# Mutating an antibody Fv against ThiS

The target was the thiamine biosynthesis protein ThiS from *Ornatilinea apprima*.

Target sequence: MIEFLGVARNVTGIRKFPIKVSEQATYHDVTRLLSEMYPTLVGEVIHESGDTFIESNVISRNGQQMIRSEQFHQQPADGDLLLVMSILAGG

Starting Fv, with each chain numbered sequentially: VH: QVQLVQSGAEVKKPGASVKVSCKASGYTFTYYGISWVRQAPGQGLEWMGVILVLFAAMYAQKLQGRVTMTTDTSTSTAYMELRSLRSDDTAVYYCARSDHGRLDVWGQGTTVTVSS VL: DIQMTQSPSSLSASVGDRVTITCRASEDIAKALSWYQQKPGKAPKLLIYAADKLETGVPSRFSGSGSGTDFTLTISSLQPEDFATYYCQQNNFPSTFGQGTKLEIK

Structure prediction before any mutation:
């Protein structure tokens, strides 16, 4: 499950949608899916490359682990809730 | 050169299923999505869905439950299966390479005729 | 779903004319819009992506503009080979096409 917060939610107009991902998929691959499904995220949340985030944007895994762009080679697990959000220094 | 080649025309009875293939060449198959678009005679284009290799396909709501899109990375081939065919499923079915939702390379189309 | 409405449904123009086709989205789609040309019996061909970017190999007489809900395809000097039907497509999921604009050359 992917959920959009803040800028990502405002840009897409979408709160969340389910995805089914293979065990081999990395966060780079999830980012490519997001670029495909919601091109409006590219240049706002997603880097122009389409496979990583602009530095201030992260994936929160289950509200417990923050996945930053340097960790996008890692893989989500089945049943994860992935929140697309910005890390803001006091707003 | 980037190319998508589709399987040949099909004639089906109502209630049957059809499976159209789309073989890709000239690019890295796993880096792009494959979208399916159909066009009934004399009508406009209707987006059906998209598949990316590492993910389950995403479908237009109208077709949810009747369509299955798959890929075979070993042959760089995408497939679209439409079940429980009706006469209004008569159309040309296109596959297209998808990049950020834009469809930059198209197959030649596959005519599917559903008649009693 | 986001609905796309094209105007006009059809038009006739002469070689050399400037032609404008419009597309309106039911919701703000920023620049997530593509334009396609389709000739009878052939697959569509991508002309414009991201509302205003020209696809490689497409003649420079084609241009796109707009953002948000209102979009325009312009052919600056119409050529005989531009006889076709033109479609807009909004690119966010689930994607949708406009109903098409048939361009006839006088």
């Amino acid at each position: 499950m992917i959920e959009f917060l803040g800028v990502a939610r405002n840009v897409t107009g979408i709160r969340k949608f389910p995805i089914k991902v293979s065990e081999q998929a990395t966060y780079h691959d999830v980012t490519r899916l997001l670029s495909e499904m919601y091109p409006t995220l590219v240049g706002e949340v997603i880097h122009e490359s389409g496979d990583t985030f602009i530095e201030s944007n992260v994936i929160s895994r289950n509200g417990q682990q923050m996945i930053r762009s340097e960790q996008f080679h890692q893989q989500p697990a089945d049943g994860d809730l992935l929140l697309v959000m910005s890390i803001l220094a006091g707003g | 050169q980037v190319q998508l080649v589709q399987s040949g025309a099909e004639v089906k009875k109502p209630g049957a299923s059809v499976k159209v293939s789309c073989k890709a060449s000239g690019y890295t198959f796993t880096y792009y999505g494959i979208s399916w678009v159909r066009q009934a005679p004399g009508q406009g284009l209707e987006w059906m869905g998209v598949i990316l290799v590492l993910f389950a396909a995403m479908y237009a709501q109208k077709l949810q439950g009747r369509v299955t899109m798959t890929t075979d990375t070993s042959t760089s081939t995408a497939y679209m299966e439409l079940r429980s065919l009706r006469s209004d499923d008569t159309a040309v079915y296109y596959c297209a390479r998808s990049d950020h939702g834009r469809l930059d390379v198209w197959g030649q189309g596959t005519t599917v005729t559903v008649s009693s | 779903d986001i609905q796309m409405t094209q105007s006009p449904s059809s038009l006739s123009a002469s070689v050399g004319d400037r032609v404008t086709i419009t597309c309106r989205a039911s919701e703000d789609i920023a620049k997530a819009l593509s334009w396609y040309q389709q000739k009878p019996g052939k697959a569509p061909k991508l002309l414009i992506y991201a509302a205003d970017k020209l696809e490689t190999g497409v003649p420079s007489r084609f241009s796109g503009s707009g953002s948000g809900t209102d979009f325009t395809l312009t052919i600056s000097s119409l050529q005989p080979e531009d006889f076709a039907t033109y479609y807009c497509q909004q690119n966010n999921f689930p994607s949708t096409f406009g109903q098409g604009t048939k361009l006839e050359i006088k």

All structures and binding effects here were computed, and none is an experimental finding.

## Step 1

The heavy chain changed from D to I at position 99, and the light from N to T at position 91. Both old residues grazed target E36, and N91 also grazed M37 and P39. The complex was predicted to be tighter than with the starting design, and this variant became the running best.

The replacements stayed just as peripheral, but light K53 gained a salt bridge to target E48. Removing an acid near target E36 may also have eased repulsion.

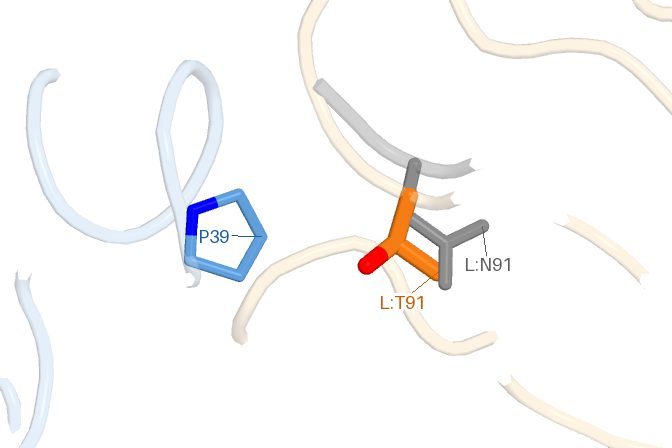
Light N to T at position 91 beside target P39, with the old side chain gray, the new one orange and the target blue. Each close-up shows one of several predicted models, with close polar atoms joined by dashes; the text follows the consensus of the predictions, so the two can differ.

## Step 2

Heavy M to W at position 58 accompanied heavy H to Y at position 100. M58 had rested on target L33 and M37, while H100 touched S35, V42 and G50 and hydrogen-bonded to E36 through its backbone. The predicted effect was to weaken binding.

W58 added target F17, and Y100 lost V42 but bonded to the S49 backbone. Heavy L54 lost its backbone bond to target S22, so the larger rings may have displaced that loop.

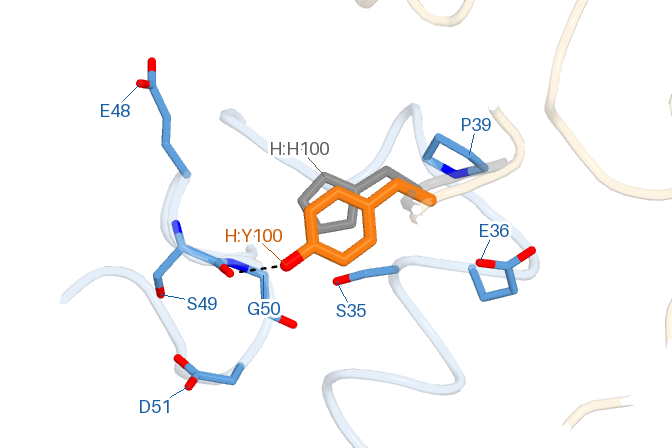
Heavy H to Y at position 100, with target S35, E36, S49 and G50.

## Step 3

Heavy A to E at position 56 came with heavy H to Q at position 100. A56 had shared a backbone hydrogen bond with target K20, and H100 lay against S35, V42 and G50. The prediction for the pair was favorable, and both were carried forward.

E56 formed a salt bridge with target K20. Q100 kept V42 and the E36 bond, adding a hydrogen bond to the E48 backbone. Either polar contact could explain the gain.

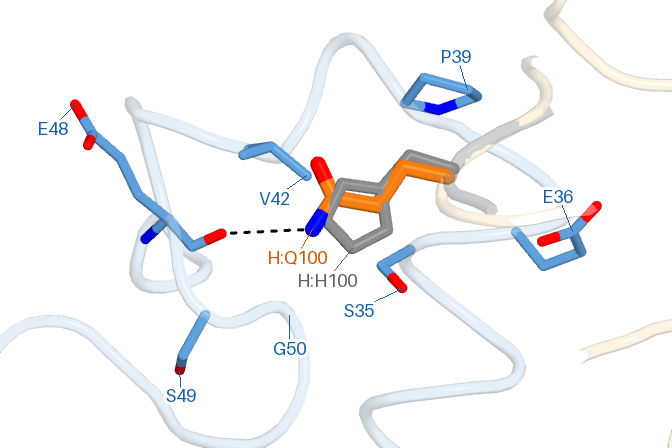
Heavy H to Q at position 100, with target E36, V42 and E48.

## Step 4

The mutations were heavy M to Y at position 58 and light N to I at position 92. M58 had contacted target L33 and M37, while N92 only skimmed M37 through T40. Compared with the running best, they were predicted to enhance affinity, and both were kept.

Y58 covered target F17 and M37, and I92 settled against Y38 and T40. Added hydrophobic contact plausibly outweighed the loss of heavy E56's salt bridge.

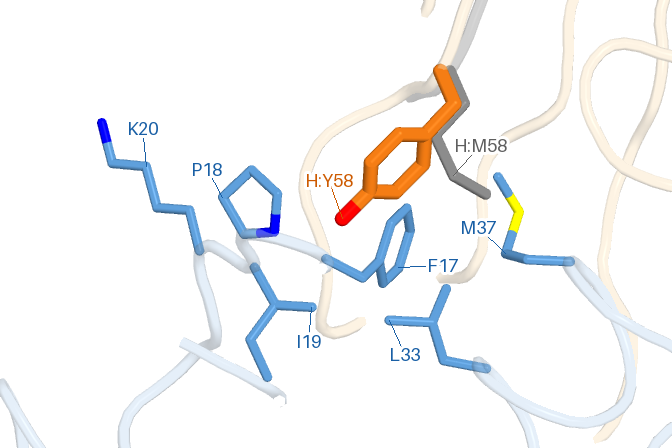
Heavy M to Y at position 58, with target F17, L33 and M37.

## Step 5

Heavy L to W at position 54 joined light A to M at position 32. L54 had lain across target S22, A25 and D29, and A32 brushed T40. The modelled complex was about as tight as the running best, which stayed in place.

W54 added target Q24, and M32 reached P39 and T40. Losses elsewhere, including light I92's contact with target Y38, may have offset these gains.

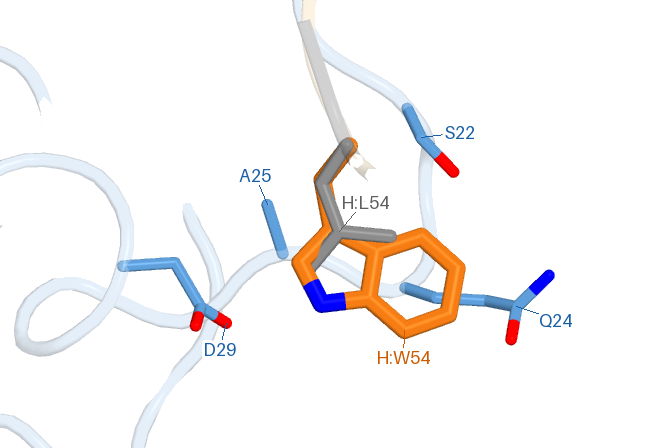
Heavy L to W at position 54, with target S22, Q24, A25 and D29.

## Step 6

Heavy L to F at position 52 was paired with heavy Y to N at position 58. L52 had sat against target R32, L33 and E36, and Y58 against F17 and M37. Together they greatly weakened predicted binding.

F52 touched the same residues, while N58 lost target F17. A rigid ring might fit the target helix poorly, but the contacts hardly explained so large a drop.

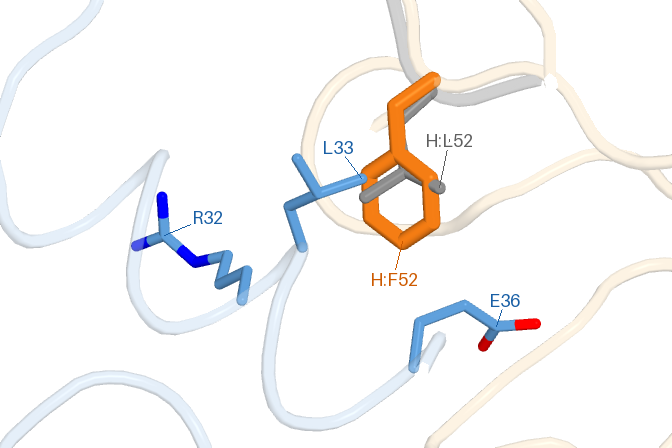
Heavy L to F at position 52, with target R32, L33 and E36.

## Step 7

This step made heavy S to Y at position 98 and light I to Y at position 92. S98 had hydrogen-bonded to target E36, and I92 touched Y38 and T40. The computed effect was strongly unfavorable.

The Fv shifted on the target. Y98 bonded to the backbone of target E36, and Y92 lost T40. There may have been too little room for the added bulk.

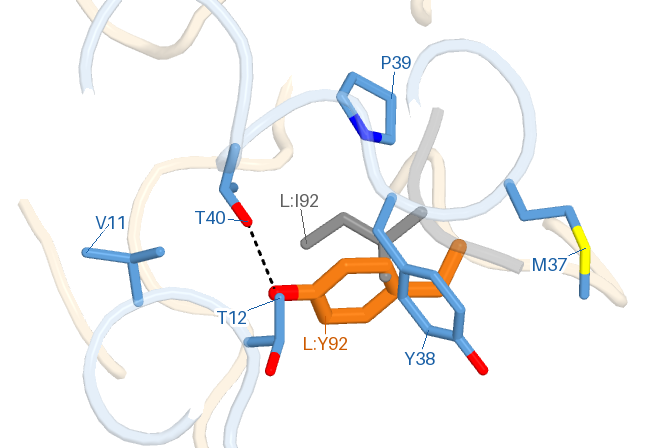
Light I to Y at position 92, with target Y38, P39 and T40.

## Step 8

Heavy F to Y at position 55 accompanied heavy E to I at position 56. F55 had nestled among target V21, D29, V30 and L33, and E56 shared a backbone bond with K20. Against the running best, affinity was predicted to fall sharply.

Y55 hydrogen-bonded to target D29 but left V30 and L33, and I56 lost the backbone bond. The hydroxyl may have drawn the ring off its hydrophobic patch.

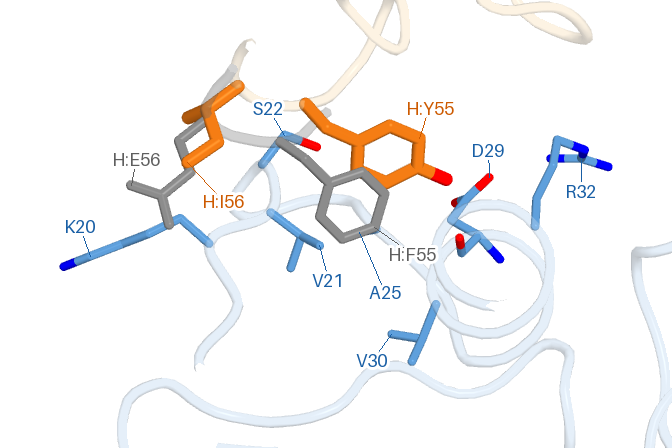
Heavy F to Y at position 55 and E to I at position 56, with target K20, V21, D29 and V30.

## Step 9

Heavy L to D at position 52 came with light K to N at position 53. L52 had contacted target R32, L33 and E36, and K53 paired with E48. The complex was predicted to be far looser.

No reliable binding arrangement emerged. Placing an acid near target E36 and removing the partner of E48 could each have been costly.

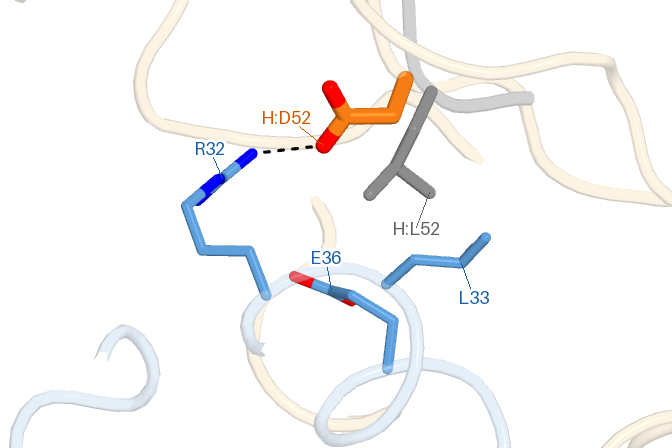
Heavy L to D at position 52, with target R32, L33 and E36.

## Step 10

Heavy E to R at position 56 joined heavy Y to N at position 58. E56 had engaged target K20, and Y58 covered F17 and M37. The pair left predicted binding about where it was, and was not kept.

R56 only grazed target K20, and N58 again lost F17. Both positions therefore seemed tolerant, which pointed to heavy F52 as the likelier problem in step 6.

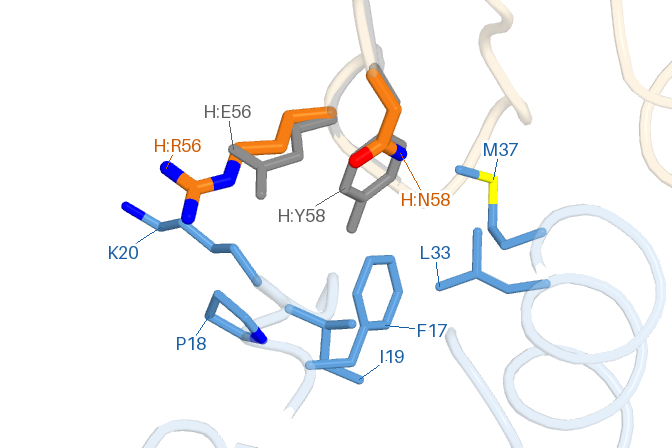
Heavy E to R at position 56 and Y to N at position 58, with target F17, K20 and M37.

## Step 11

The heavy chain took L to R at position 52 and L to I at position 54. L52 had touched target R32, L33 and E36, and L54 touched S22, A25 and D29. The prediction was strongly unfavorable.

The Fv could not be placed reliably. A long, charged residue beside target R32 and L33 was a plausible cause, though I54 may have contributed.

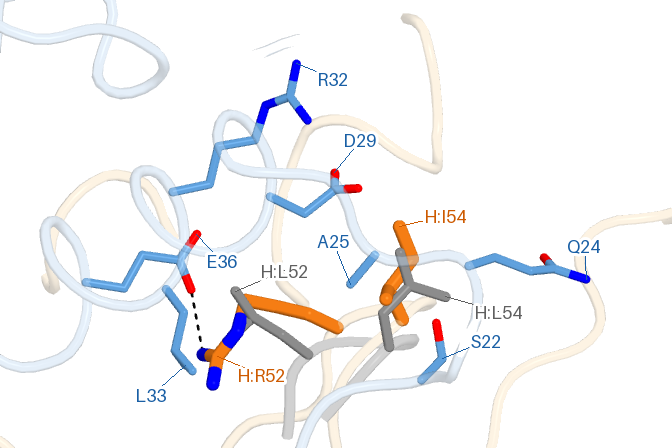
Heavy L to R at position 52 and L to I at position 54, with target S22, D29, R32 and L33.

## Step 12

Heavy F to E at position 55 accompanied light A to V at position 30. F55 had contacted target V21, D29, V30 and L33, while A30 skimmed T40. Relative to the running best, predicted affinity was greatly reduced.

V30 of the light chain met target T40, but E55 held no lasting contact. An acid probably suited neither the hydrophobic patch nor target D29.

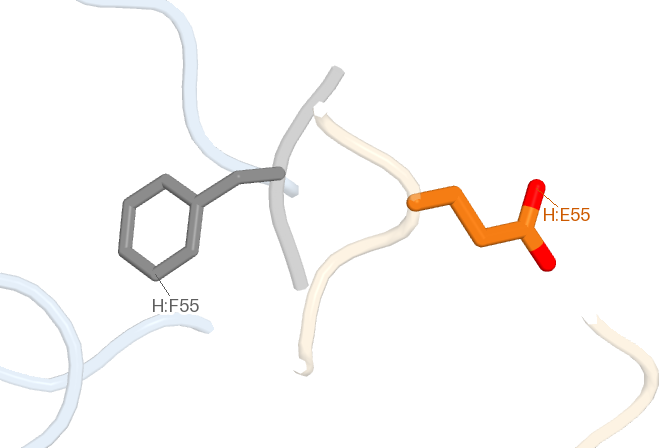
Heavy F to E at position 55, with the old binder laid onto the new pose and no target residue near enough to draw.

## Step 13

Heavy Y to F at position 31 came with heavy F to N at position 55. Y31 had leaned on target R32, and F55 on V21, D29, V30 and L33. The modelled complex was far looser.

F31 kept target R32, whereas N55 found no stable partner. Because even an uncharged replacement disengaged, the lost ring was the likelier cause.

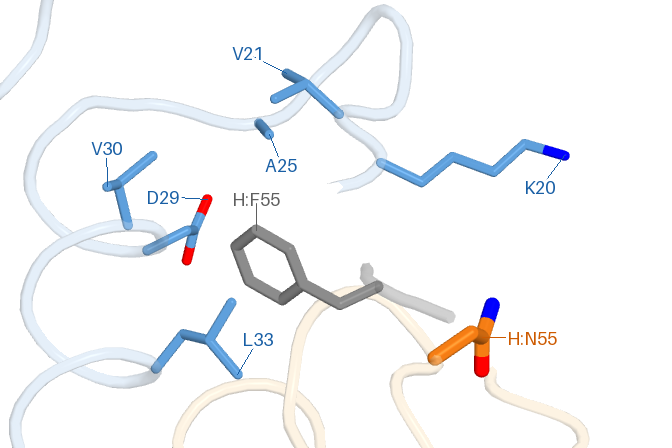
Heavy F to N at position 55, with target V21, D29, V30 and L33.

## Step 14

Heavy V to H at position 50 joined heavy L to H at position 54. V50 had touched target E36 and M37, and L54 touched S22, A25 and D29. Predicted binding was essentially unchanged, so the running best stood.

H50 hydrogen-bonded to target E36 but lost M37, and H54 added a bond to S22. The polar gains may simply have balanced lost packing.

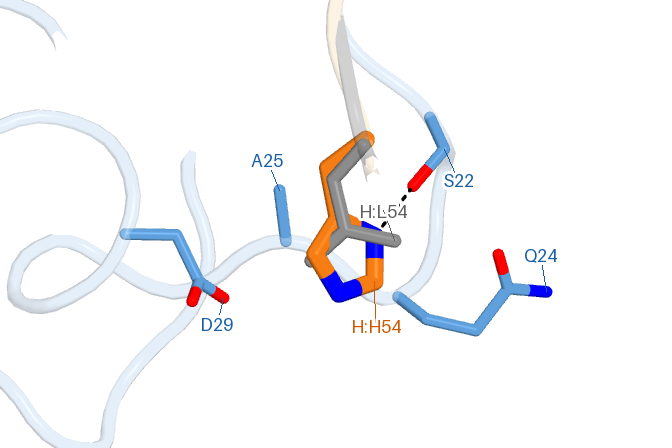
Heavy L to H at position 54, with target S22, Q24, A25 and D29.

## Step 15

The mutations were heavy L to R at position 54 and heavy Q to A at position 100. L54 had covered target S22, A25 and D29, while Q100 reached V42 and the E48 backbone. The computed effect was unfavorable.

R54 formed a salt bridge with target D29, but A100 lost V42 and E48. Since position 54 had accepted large residues, shortening Q100 seemed the likelier cost.

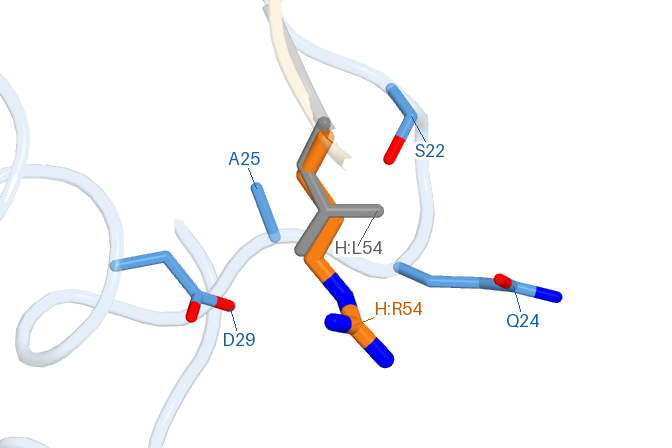
Heavy L to R at position 54, with target S22, A25 and D29.

## Step 16

Heavy L to A at position 54 accompanied heavy G to E at position 101. L54 had rested on target S22, A25 and D29, and the G101 backbone bonded to E36. The pair was predicted to reduce affinity severely compared with the running best.

No dependable structure of the complex resulted. E101 may have crowded and repelled target E36, and A54 offered less surface for packing.

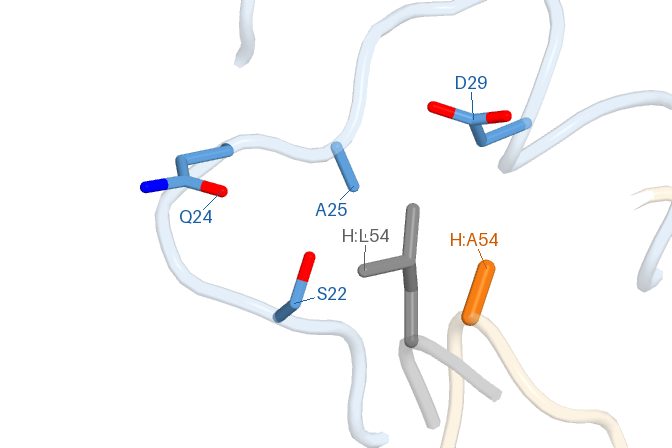
Heavy L to A at position 54, with target S22, A25 and D29.

## Step 17

Heavy L to E at position 52 came with light I to L at position 29. L52 had contacted target R32, L33 and E36, and I29 brushed T40. The complex was predicted to be looser.

Light L29 remained peripheral. E52 lost target R32 and brought its negative charge close to E36, making repulsion a likely contributor.

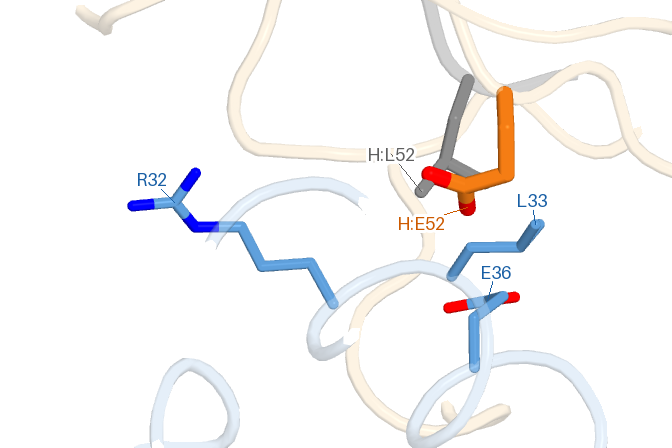
Heavy L to E at position 52, with target R32, L33 and E36.

## Step 18

Heavy Y to D at position 31 joined light T to W at position 91. Y31 had leaned on target R32, and T91 grazed E36, M37 and P39. The predicted effect was to weaken binding greatly.

D31 only skimmed target R32, forming no salt bridge, and W91 pressed against P39. Either lost ring contact or new crowding could have been responsible.

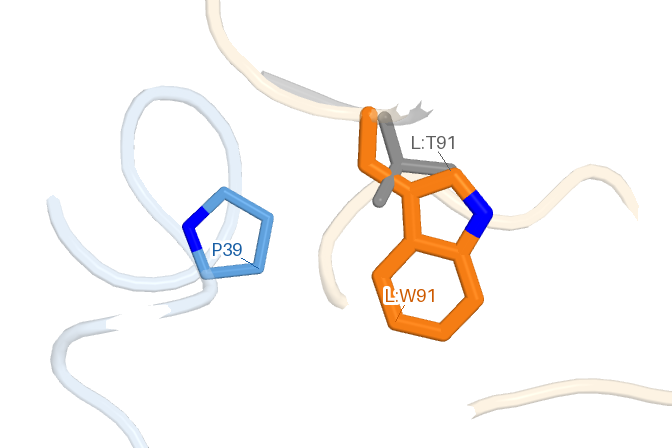
Light T to W at position 91, beside target P39.

## What this target wants from a binder

The best design came from step 4. It carried heavy E56, Y58, I99 and Q100 with light T91 and I92, and was predicted to bind far better than the start, with moderate confidence in its interface.

Final sequence: VH: QVQLVQSGAEVKKPGASVKVSCKASGYTFTYYGISWVRQAPGQGLEWMGVILVLFEAYYAQKLQGRVTMTTDTSTSTAYMELRSLRSDDTAVYYCARSIQGRLDVWGQGTTVTVSS VL: DIQMTQSPSSLSASVGDRVTITCRASEDIAKALSWYQQKPGKAPKLLIYAADKLETGVPSRFSGSGSGTDFTLTISSLQPEDFATYYCQQTIFPSTFGQGTKLEIK

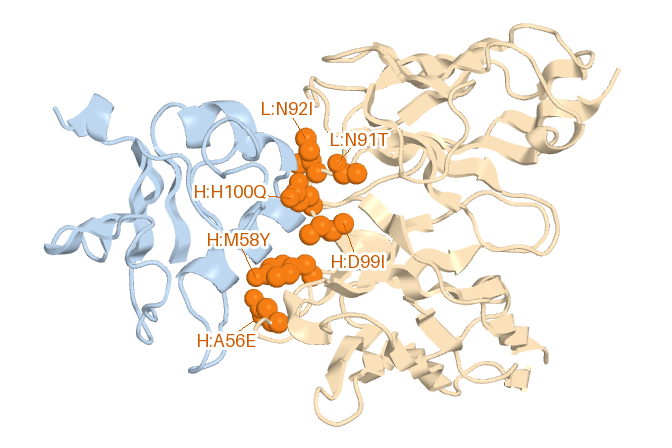
The whole final complex, with the target pale blue, the binder pale orange and side chains that differ from the start as orange spheres.

Mutations always came in pairs, so single-position preferences remain inferences. The predictions favored a hydrophobic core: heavy F55 on target V21, V30 and L33, and heavy L52 against the helix bearing R32, L33 and E36. Every variant that replaced either fared worse.

Around target E36, they favored small heavy S98 and G101 as hydrogen-bond partners, with Q100 reaching toward E48 and light K53 supplying a positive charge there. Nonpolar light I92 and F93 suited target M37, Y38 and T40, and an aromatic heavy residue 31 suited R32. Heavy positions 54, 56 and 58 seemed more flexible in side-chain choice, while backbone bonds to target K20, S22 and M37 lined the best interface.

The predictions argued against acids near target E36, charged or polar replacements in the core, and bulky rings at heavy 98 or light 91. Extra contacts alone did not reliably improve predicted binding.